Our target is the protein NrdI from Lactococcus lactis subsp. cremoris: MKLAYFSVTGQTRRFVSKTDLPNVEITPDDDLEMDEPFLLITPSYAEESPTVSKSIDVMDSVFDFMAYNDNYKHCRGIIGTGNRNFAGIYIFTAKEVSAKYQIPLLYDFEFNGTPADVAAVEKLAAQLDQGAKVTFKNPL

Our starting design is a minibinder of 66 residues: GEEELKEIVDDIRLYYRFNGDYLILEKKIKSAREFLYKMYEQEGEDVEENLRILNEKVDKLEKELQ

Folding the sequences together gives this model.
């Protein structure tokens, strides 16, 4: 299972570097075609509002990637990164992508992930490679 | 390490720039300390030394933002 990831401050990139999984970085300047199954890993930079919360414009690269050449059709799951102390906007961008494309949100972690987070994502990838059904369990 | 802690502080700075709210800054700093404790404990690293380095970088960040 391949990881497609976006990273703004290096946190997500560092997480992915700790895994033994094949991966590619999503960048704002390149149109990246995904013609094989993948997991999306995305941070969440979002603004909370009394009426509507929204991802900020730096996250446009994730939405552009998912739409490009219907890449979303090859996505088997979403992994969100964020900070649990932000409560109502925790992993908001990952939740938005999940809802937009009806793709399961499978895991979440903070910052660049602990060794337990790395092991969990590697296990998840192996289960998906075996054709196992994986459903989102609320890890919070 | 030093580069990992810099990346965490850069993430705190980014959130503050987008929101400009001191409460956001406090939440991020609290989250970073909690994460470093969990992460370095699992890795067998010196948690207190890494937290000390984080606190130094956070202090510098707070001065930069004033």
């Amino acid at each position: 299972m391949k990881l497609a990831y976006f990273s703004v401050t290096g946190q997500t990139r560092r997480f992915v570097s700790k895994t033994d999984l094949p991966n590619v970085e999503i960048t704002p300047d390149d149109d990246l075609e995904m013609d094989e199954p993948f997991l999306l890993i995305t941070p969440s930079y979002a603004e909370e509002s009394p009426t509507v919360s929204k991802s900020i414009d730096v996250m446009d690269s994730v939405f552009d990637f998912m739409a490009y050449n219907d890449n979303y059709k090859h996505c088997r799951g979403i992994i969100g990164t964020g900070n649990r102390n932000f409560a109502g906007i925790y992993i908001f961008t990952a939740k938005e992508v999940s809802a937009k494309y009806q793709i399961p949100l499978l895991y979440d972690f903070e910052f660049n992930g602990t060794p337990a987070d790395v092991a969990a994502v590697e296990k998840l990838a192996a289960q998906l490679d075996q054709g196992a059904k994986v459903t989102f369990k609320n890890p919070l | 390490g030093e580069e990992e802690l810099k990346e965490i502080v850069d993430d705190i700075r980014l959130y503050y720039r987008f929101n400009g709210d001191y409460l956001i800054l406090e939440k991020k700093i609290k989250s970073a300390r909690e994460f470093l404790y969990k992460m370095y404990e699992q890795e067998g690293e010196d948690v207190e030394e890494n937290l000390r380095i984080l606190n130094e970088k956070v202090d510098k960040l707070e001065k930069e933002l004033q």

The site is built mostly from target loops. One stretch runs from V8 to Q11, with R14 nearby. Another carries S44 through E48, including Y45, and a third carries N83, N85 and F86. The last runs from E110 through F111 to P115. The binder lays two helices across this surface, the first mainly against target T9 and Y45, the second mainly against target F86 and F111. Every structure and every effect on binding here comes from a model's prediction, and none from a laboratory measurement.

Each mutant is made from the current lead, which at first is the starting design. We begin with Y15->H, on the first helix. Binding-wise, this mutant is predicted to be about unchanged. Histidine rests against target Y45 and F86 just as tyrosine does, so a smaller ring appears able to do the same job. We keep the tyrosine.

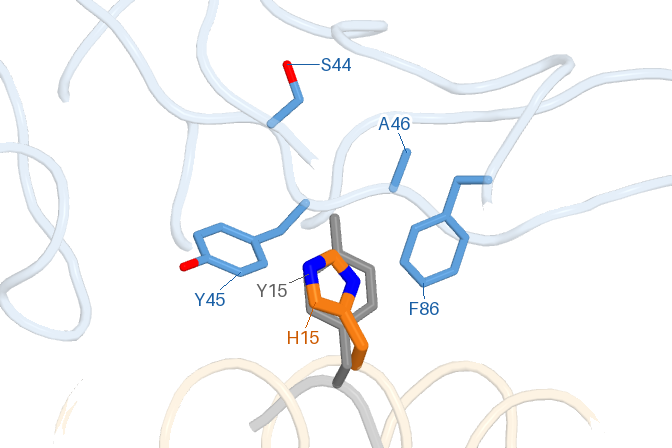
Y15->H beside target Y45 and F86, with the old side chain gray, the new one orange and target residues blue. These views use one predicted model apiece and draw its polar contacts as dashes; only those that persist from model to model count as bonds in the text.

A quick pass on I24->L, on the second helix: it seems binding-neutral in the model. Isoleucine leans on target F86, whereas leucine lies against target E48, which also gains a salt bridge from binder K27. The exchange brings no clear benefit, and the current lead stays.

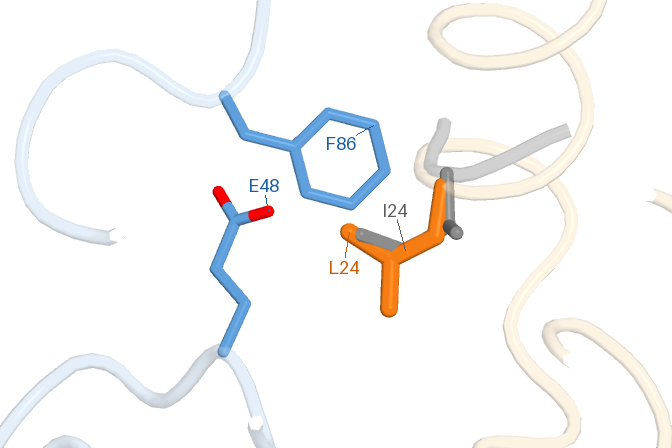
I24->L with target E48 and F86.

With M39->Y, farther along the second helix, predicted affinity holds steady. Methionine touches target T114, and the tyrosine ring extends that contact to P115. Covering more of this loop does not produce a better design, so the replacement is left behind.

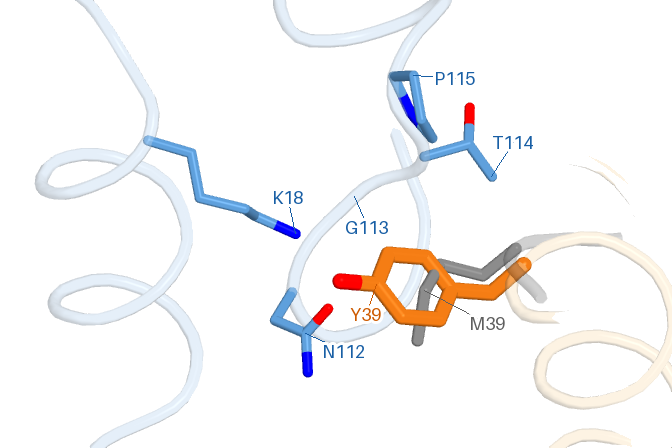
M39->Y near target K18, T114 and P115.

Binding-wise, the F35->T mutant is computed to be much the same. That may surprise you, because phenylalanine lies along the whole target stretch from E110 to T114, and threonine only grazes F111, G113 and T114. New contacts elsewhere, such as binder Y15 against target N83 and I89, may compensate. F35 stays.

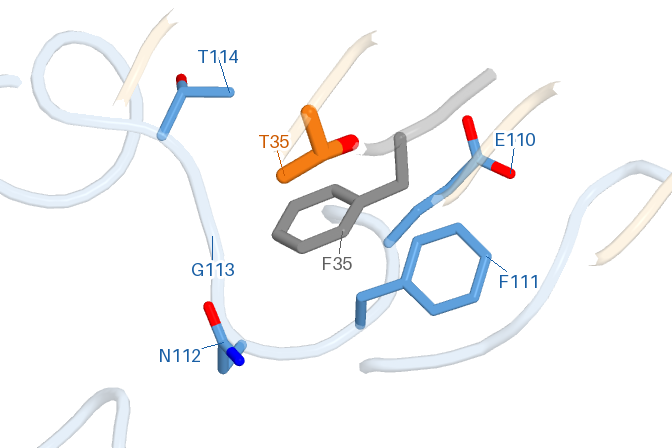
F35->T along target E110 through T114.

A quick look at D11->L, on the first helix: it seems to hurt predicted binding badly. Aspartate hydrogen-bonds to target T9 and Y45, tying two loops to one point on the binder. A leucine side chain cannot make those bonds, and the model no longer places the binder with any certainty. The likely reading is that D11 is a polar anchor, and we retain it.

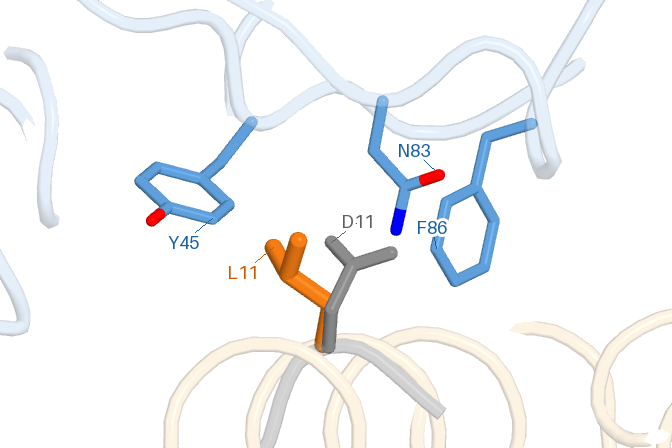
D11->L, with the old binder laid onto the new pose, near target Y45, N83 and F86.

Through F35->Q the binder is modified again, and its predicted affinity falls. Glutamine hydrogen-bonds to the backbone of target E110 and still touches F111, but gives up the ring's contact with N112 through T114. Since threonine is tolerated here, lost packing cannot be the whole story; perhaps a longer polar group is costly to bury. This mutant is dropped.

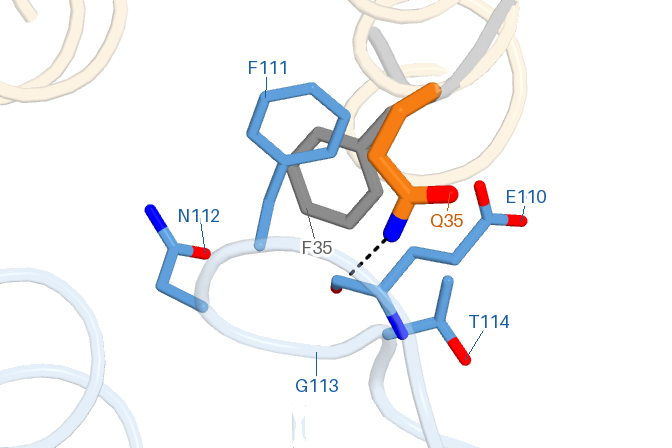
F35->Q along target E110 through T114.

Now two replacements together, Y15->Q and K28->T. Binding-wise, this mutant is predicted to be improved. Glutamine keeps the contacts with target Y45 and F86 and adds a hydrogen bond to the backbone of S44. Lysine at binder position 28 hydrogen-bonds to target N83 and lies against F86, while the shorter threonine only brushes that area. Binder N19 and K27 also gain hydrogen bonds, to target A46 and N85 respectively. We cannot divide the credit, and both replacements go into the current lead.

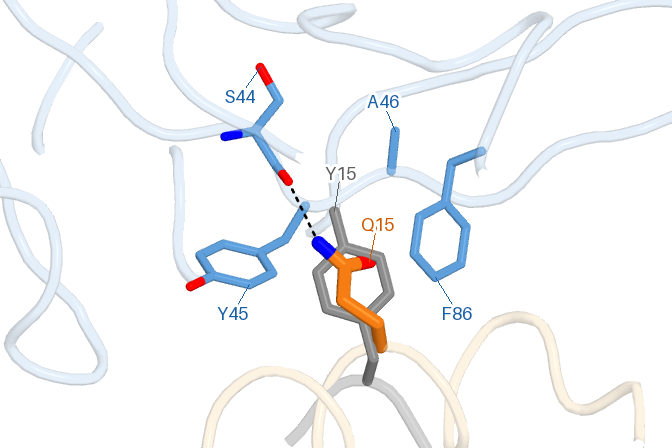
Y15->Q among target S44, Y45, A46 and F86.

A quick pass on M39->F: it seems to hurt binding in the model. In the current lead, methionine touches target T114 and P115; phenylalanine meets K18 and P115 instead. Farther off, binder D11, Q15 and N19 lose hydrogen bonds to the target, which suggests that this ring shifts how the whole binder sits. We set it aside.

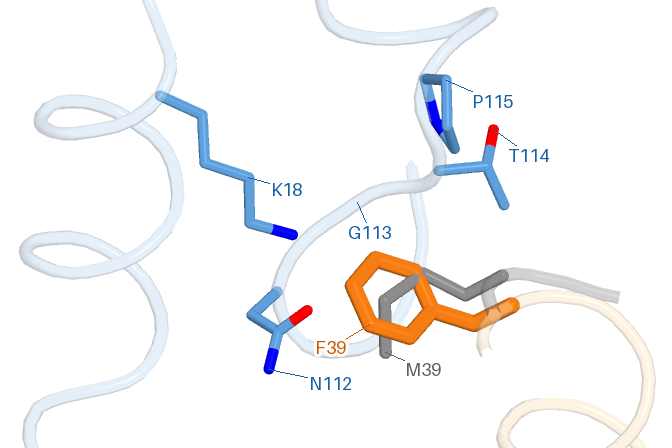
M39->F near target K18, T114 and P115.

With E7->L, on the first helix, predicted affinity falls steeply. Glutamate sits against target G10 and forms a salt bridge with R14. Leucine touches target G10, Q11 and R14, but has no charge to offer the arginine. Binder E4 picks up salt bridges to target R14 and K18 while losing its hydrogen bond to N112, and that rearrangement is apparently a poor substitute. E7 stays.

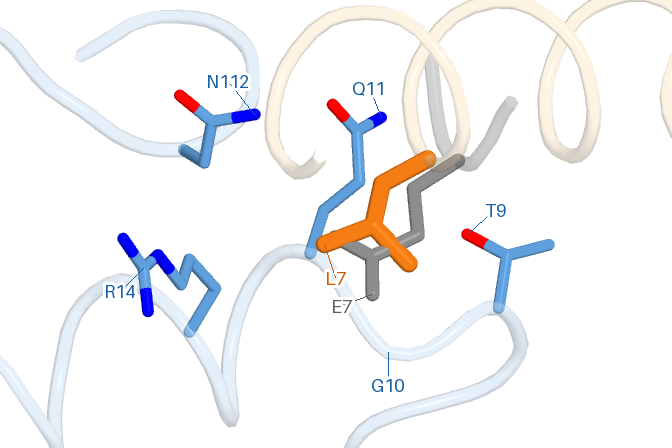
E7->L beside target G10, Q11 and R14.

Next come D10->S and Q15->F together. Binding-wise, the mutant is predicted to be severely impaired. Serine touches target T9 as aspartate does. Phenylalanine sits among target Y45, N83 and F86, but cannot make glutamine's hydrogen bond to the S44 backbone, and binder N19 loses its bond to target A46. Those lost bonds are a plausible cause, although removing the charge at position 10 could matter too. Neither replacement is kept.

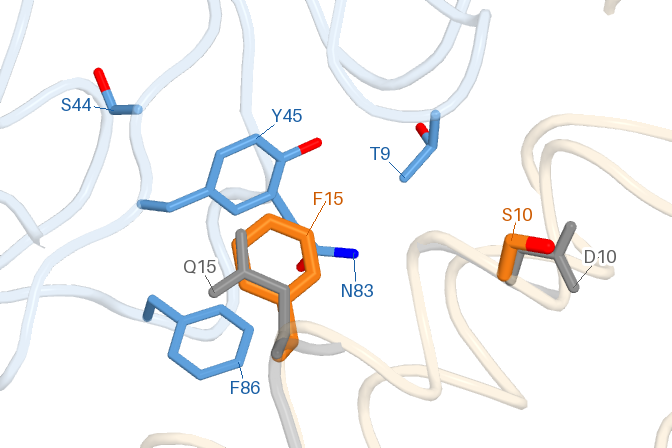
D10->S and Q15->F with target T9, S44, Y45, N83 and F86.

A quick look at T28->L: it probably hurts predicted binding, though the call is uncertain. Where threonine only skims the target, leucine presses against F86, and binder Q15 loses its hydrogen bond to target S44. Extra bulk may disturb the glutamine, which rests on that same phenylalanine. The current lead stands.

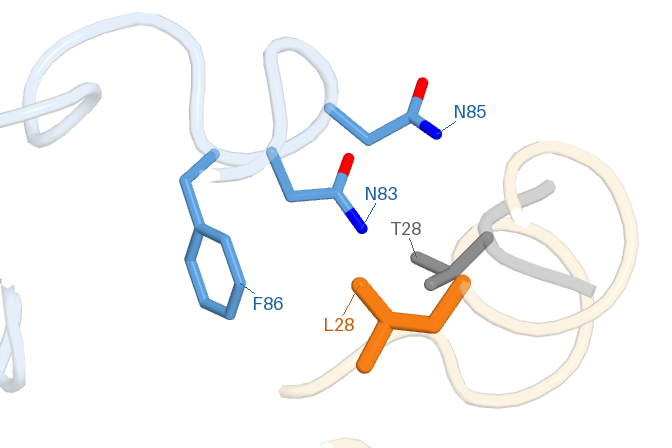
T28->L beside target N83, N85 and F86.

When the same position is modified through T28->H, computed affinity falls. Locally histidine looks attractive, hydrogen-bonding to target N83 and contacting F86 and F111. But binder D11 loses its bond to target T9, and binder N19 its bond to target A46. As with leucine, a larger side chain here seems to gain contact at the first helix's expense. We stay with threonine.

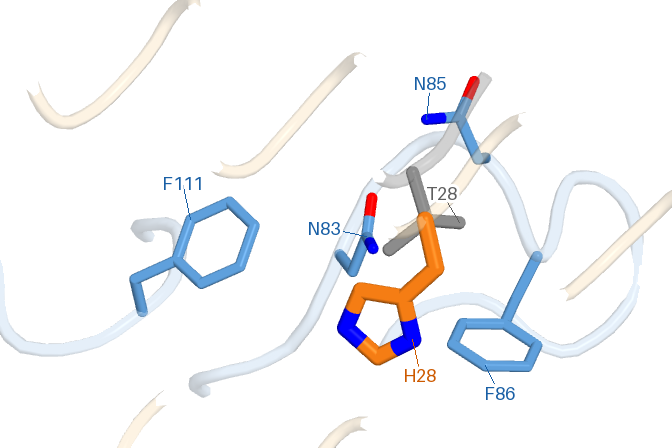
T28->H among target N83, N85, F86 and F111.

Binding-wise, the F18->I mutant is predicted to be improved. Toward the end of the first helix, phenylalanine touches only target I56. Isoleucine keeps that contact and also meets target Y45 and E47, with no other contacts changing. A compact, branched side chain seems to fit this loop better than a flat ring. I18 joins Q15 and T28 in the current lead.

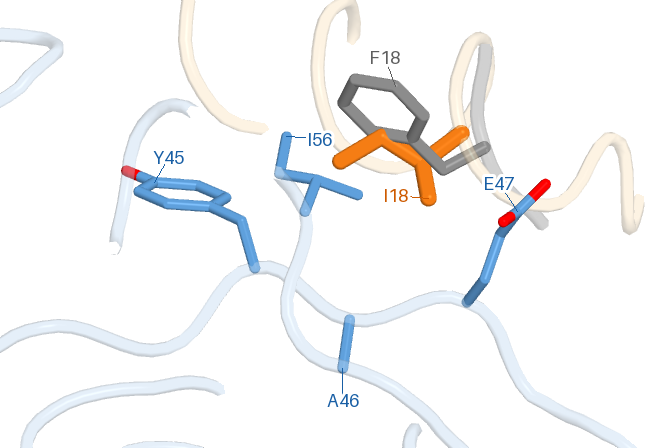
F18->I with target Y45, E47 and I56.

A quick pass on Q42->Y: it seems neutral for modelled binding. This position lies far along the second helix, at the edge of the interface, and either side chain rests on target P115. Aromatic rings often stack well on proline, but here that brings no evident advantage, and we keep glutamine.

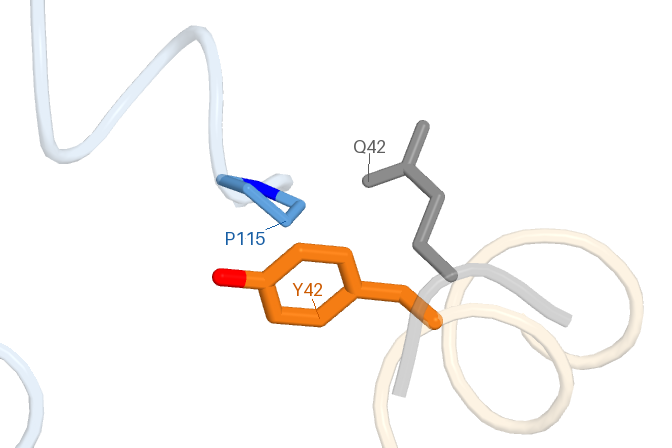
Q42->Y beside target P115.

With F35->Y, expected affinity holds steady. The ring still lies on target F111 and T114, trades N112 and G113 for E110, and gains a hydrogen bond to target D117. That bond may only repay the cost of taking the hydroxyl out of water. The current lead keeps phenylalanine.

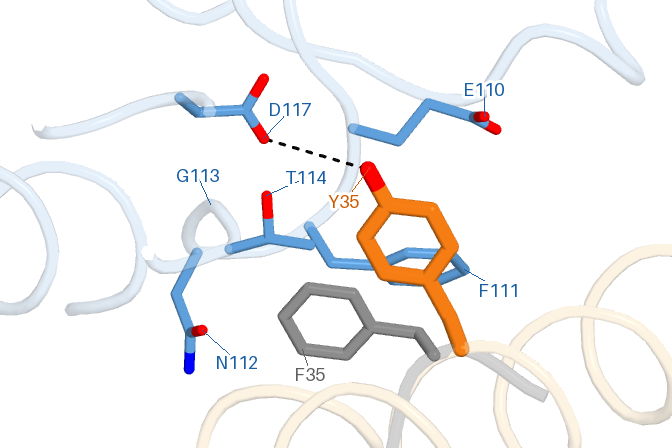
F35->Y with target E110, F111, T114 and D117.

Binding-wise, the I18->M mutant is probably impaired, according to the prediction. Methionine reaches target Y45 and I56 but misses E47, and binder Q15 loses its bond to the backbone of target S44. Like the comparison with phenylalanine, this suggests that shape matters here as well as hydrophobicity. Isoleucine stays.

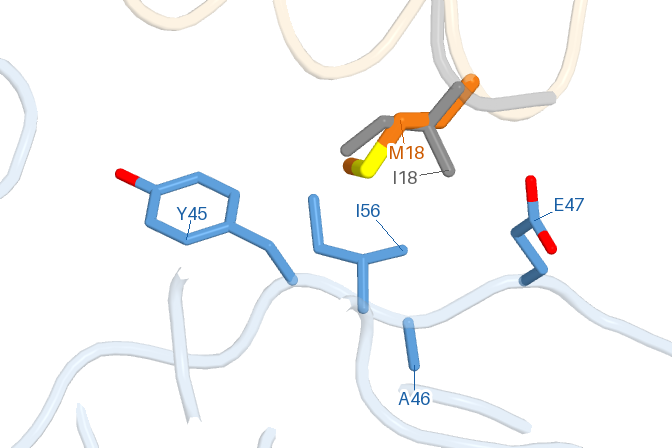
I18->M with target Y45, E47 and I56.

A quick look at A32->L, on the second helix: it seems binding-neutral in the model. Both side chains touch target F111. Elsewhere, binder I8 and D11 gain contact with target Q11, while binder Q15 and K27 lose hydrogen bonds. There is apparently room for leucine but no net reward, so alanine remains.

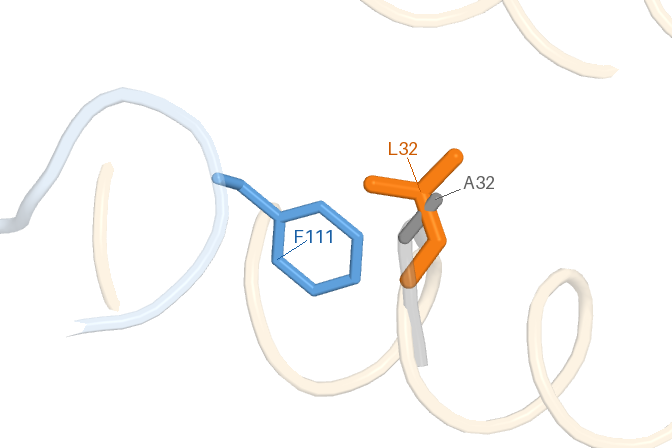
A32->L beside target F111.

Through M39->Q the binder is modified, and its predicted affinity rises. Methionine rests on target P115, whereas glutamine makes only glancing contact with K18 and with G113 through P115. Binder I8 gains contact with target Q11, and binder Q42 leaves target P115. These contacts do not really explain the gain; possibly a flexible polar side chain suits this rim. Q39 enters the current lead.

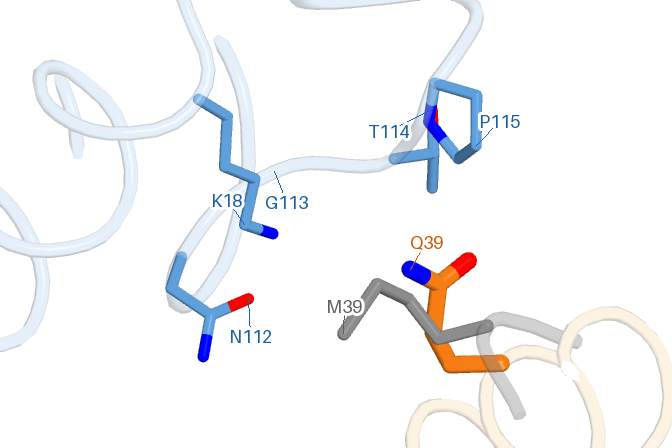
M39->Q near target K18, G113, T114 and P115.

Binding-wise, the F35->H mutant is predicted to be impaired. Histidine stays against target F111 and G113 and hydrogen-bonds to N112, but loses T114. As with glutamine at this position, a new hydrogen bond seems not to pay for putting a sizeable polar group where the phenyl ring sits. We keep F35.

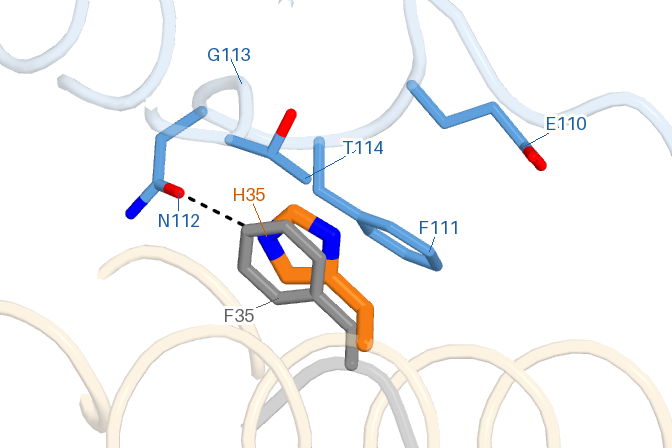
F35->H along target F111 through T114.

The best design overall therefore carries Y15->Q, F18->I, K28->T and M39->Q. It is predicted to bind far better than the starting design, and its interface is modelled with confidence.

Here is its sequence: GEEELKEIVDDIRLQYRINGDYLILEKTIKSAREFLYKQYEQEGEDVEENLRILNEKVDKLEKELQ

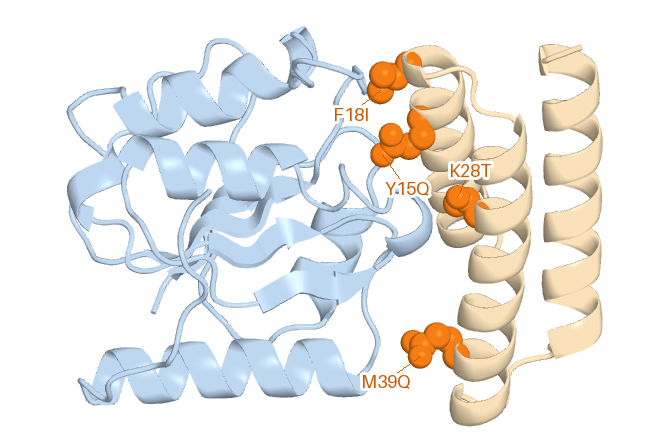
The whole final complex, with the target pale blue, the binder pale orange and the side chains that differ from the start as orange spheres.

So what does this target want from a binder? On the first helix, the predictions favor well-placed polar groups: glutamate at position 7 to pair with target R14, and aspartate at 11 to bridge target T9 and Y45. Leucine at either position is very costly. They favor glutamine at 15, reaching the backbone of target S44, although that evidence comes from paired replacements. At 18 they prefer branched isoleucine against target Y45, E47 and I56, over phenylalanine and probably over methionine.

On the second helix, the predictions favor a small threonine at 28, near target N83, over histidine and probably leucine. At 35, phenylalanine or tyrosine covers target F111, and threonine is tolerated, but glutamine and histidine are best avoided. At 39, glutamine is preferred, while an aromatic ring is neutral at best. Binder positions 24, 32 and 42 are indifferent to the replacements tried. Above all, the predictions argue against adding local contact at the cost of the first helix's hydrogen bonds and salt bridge.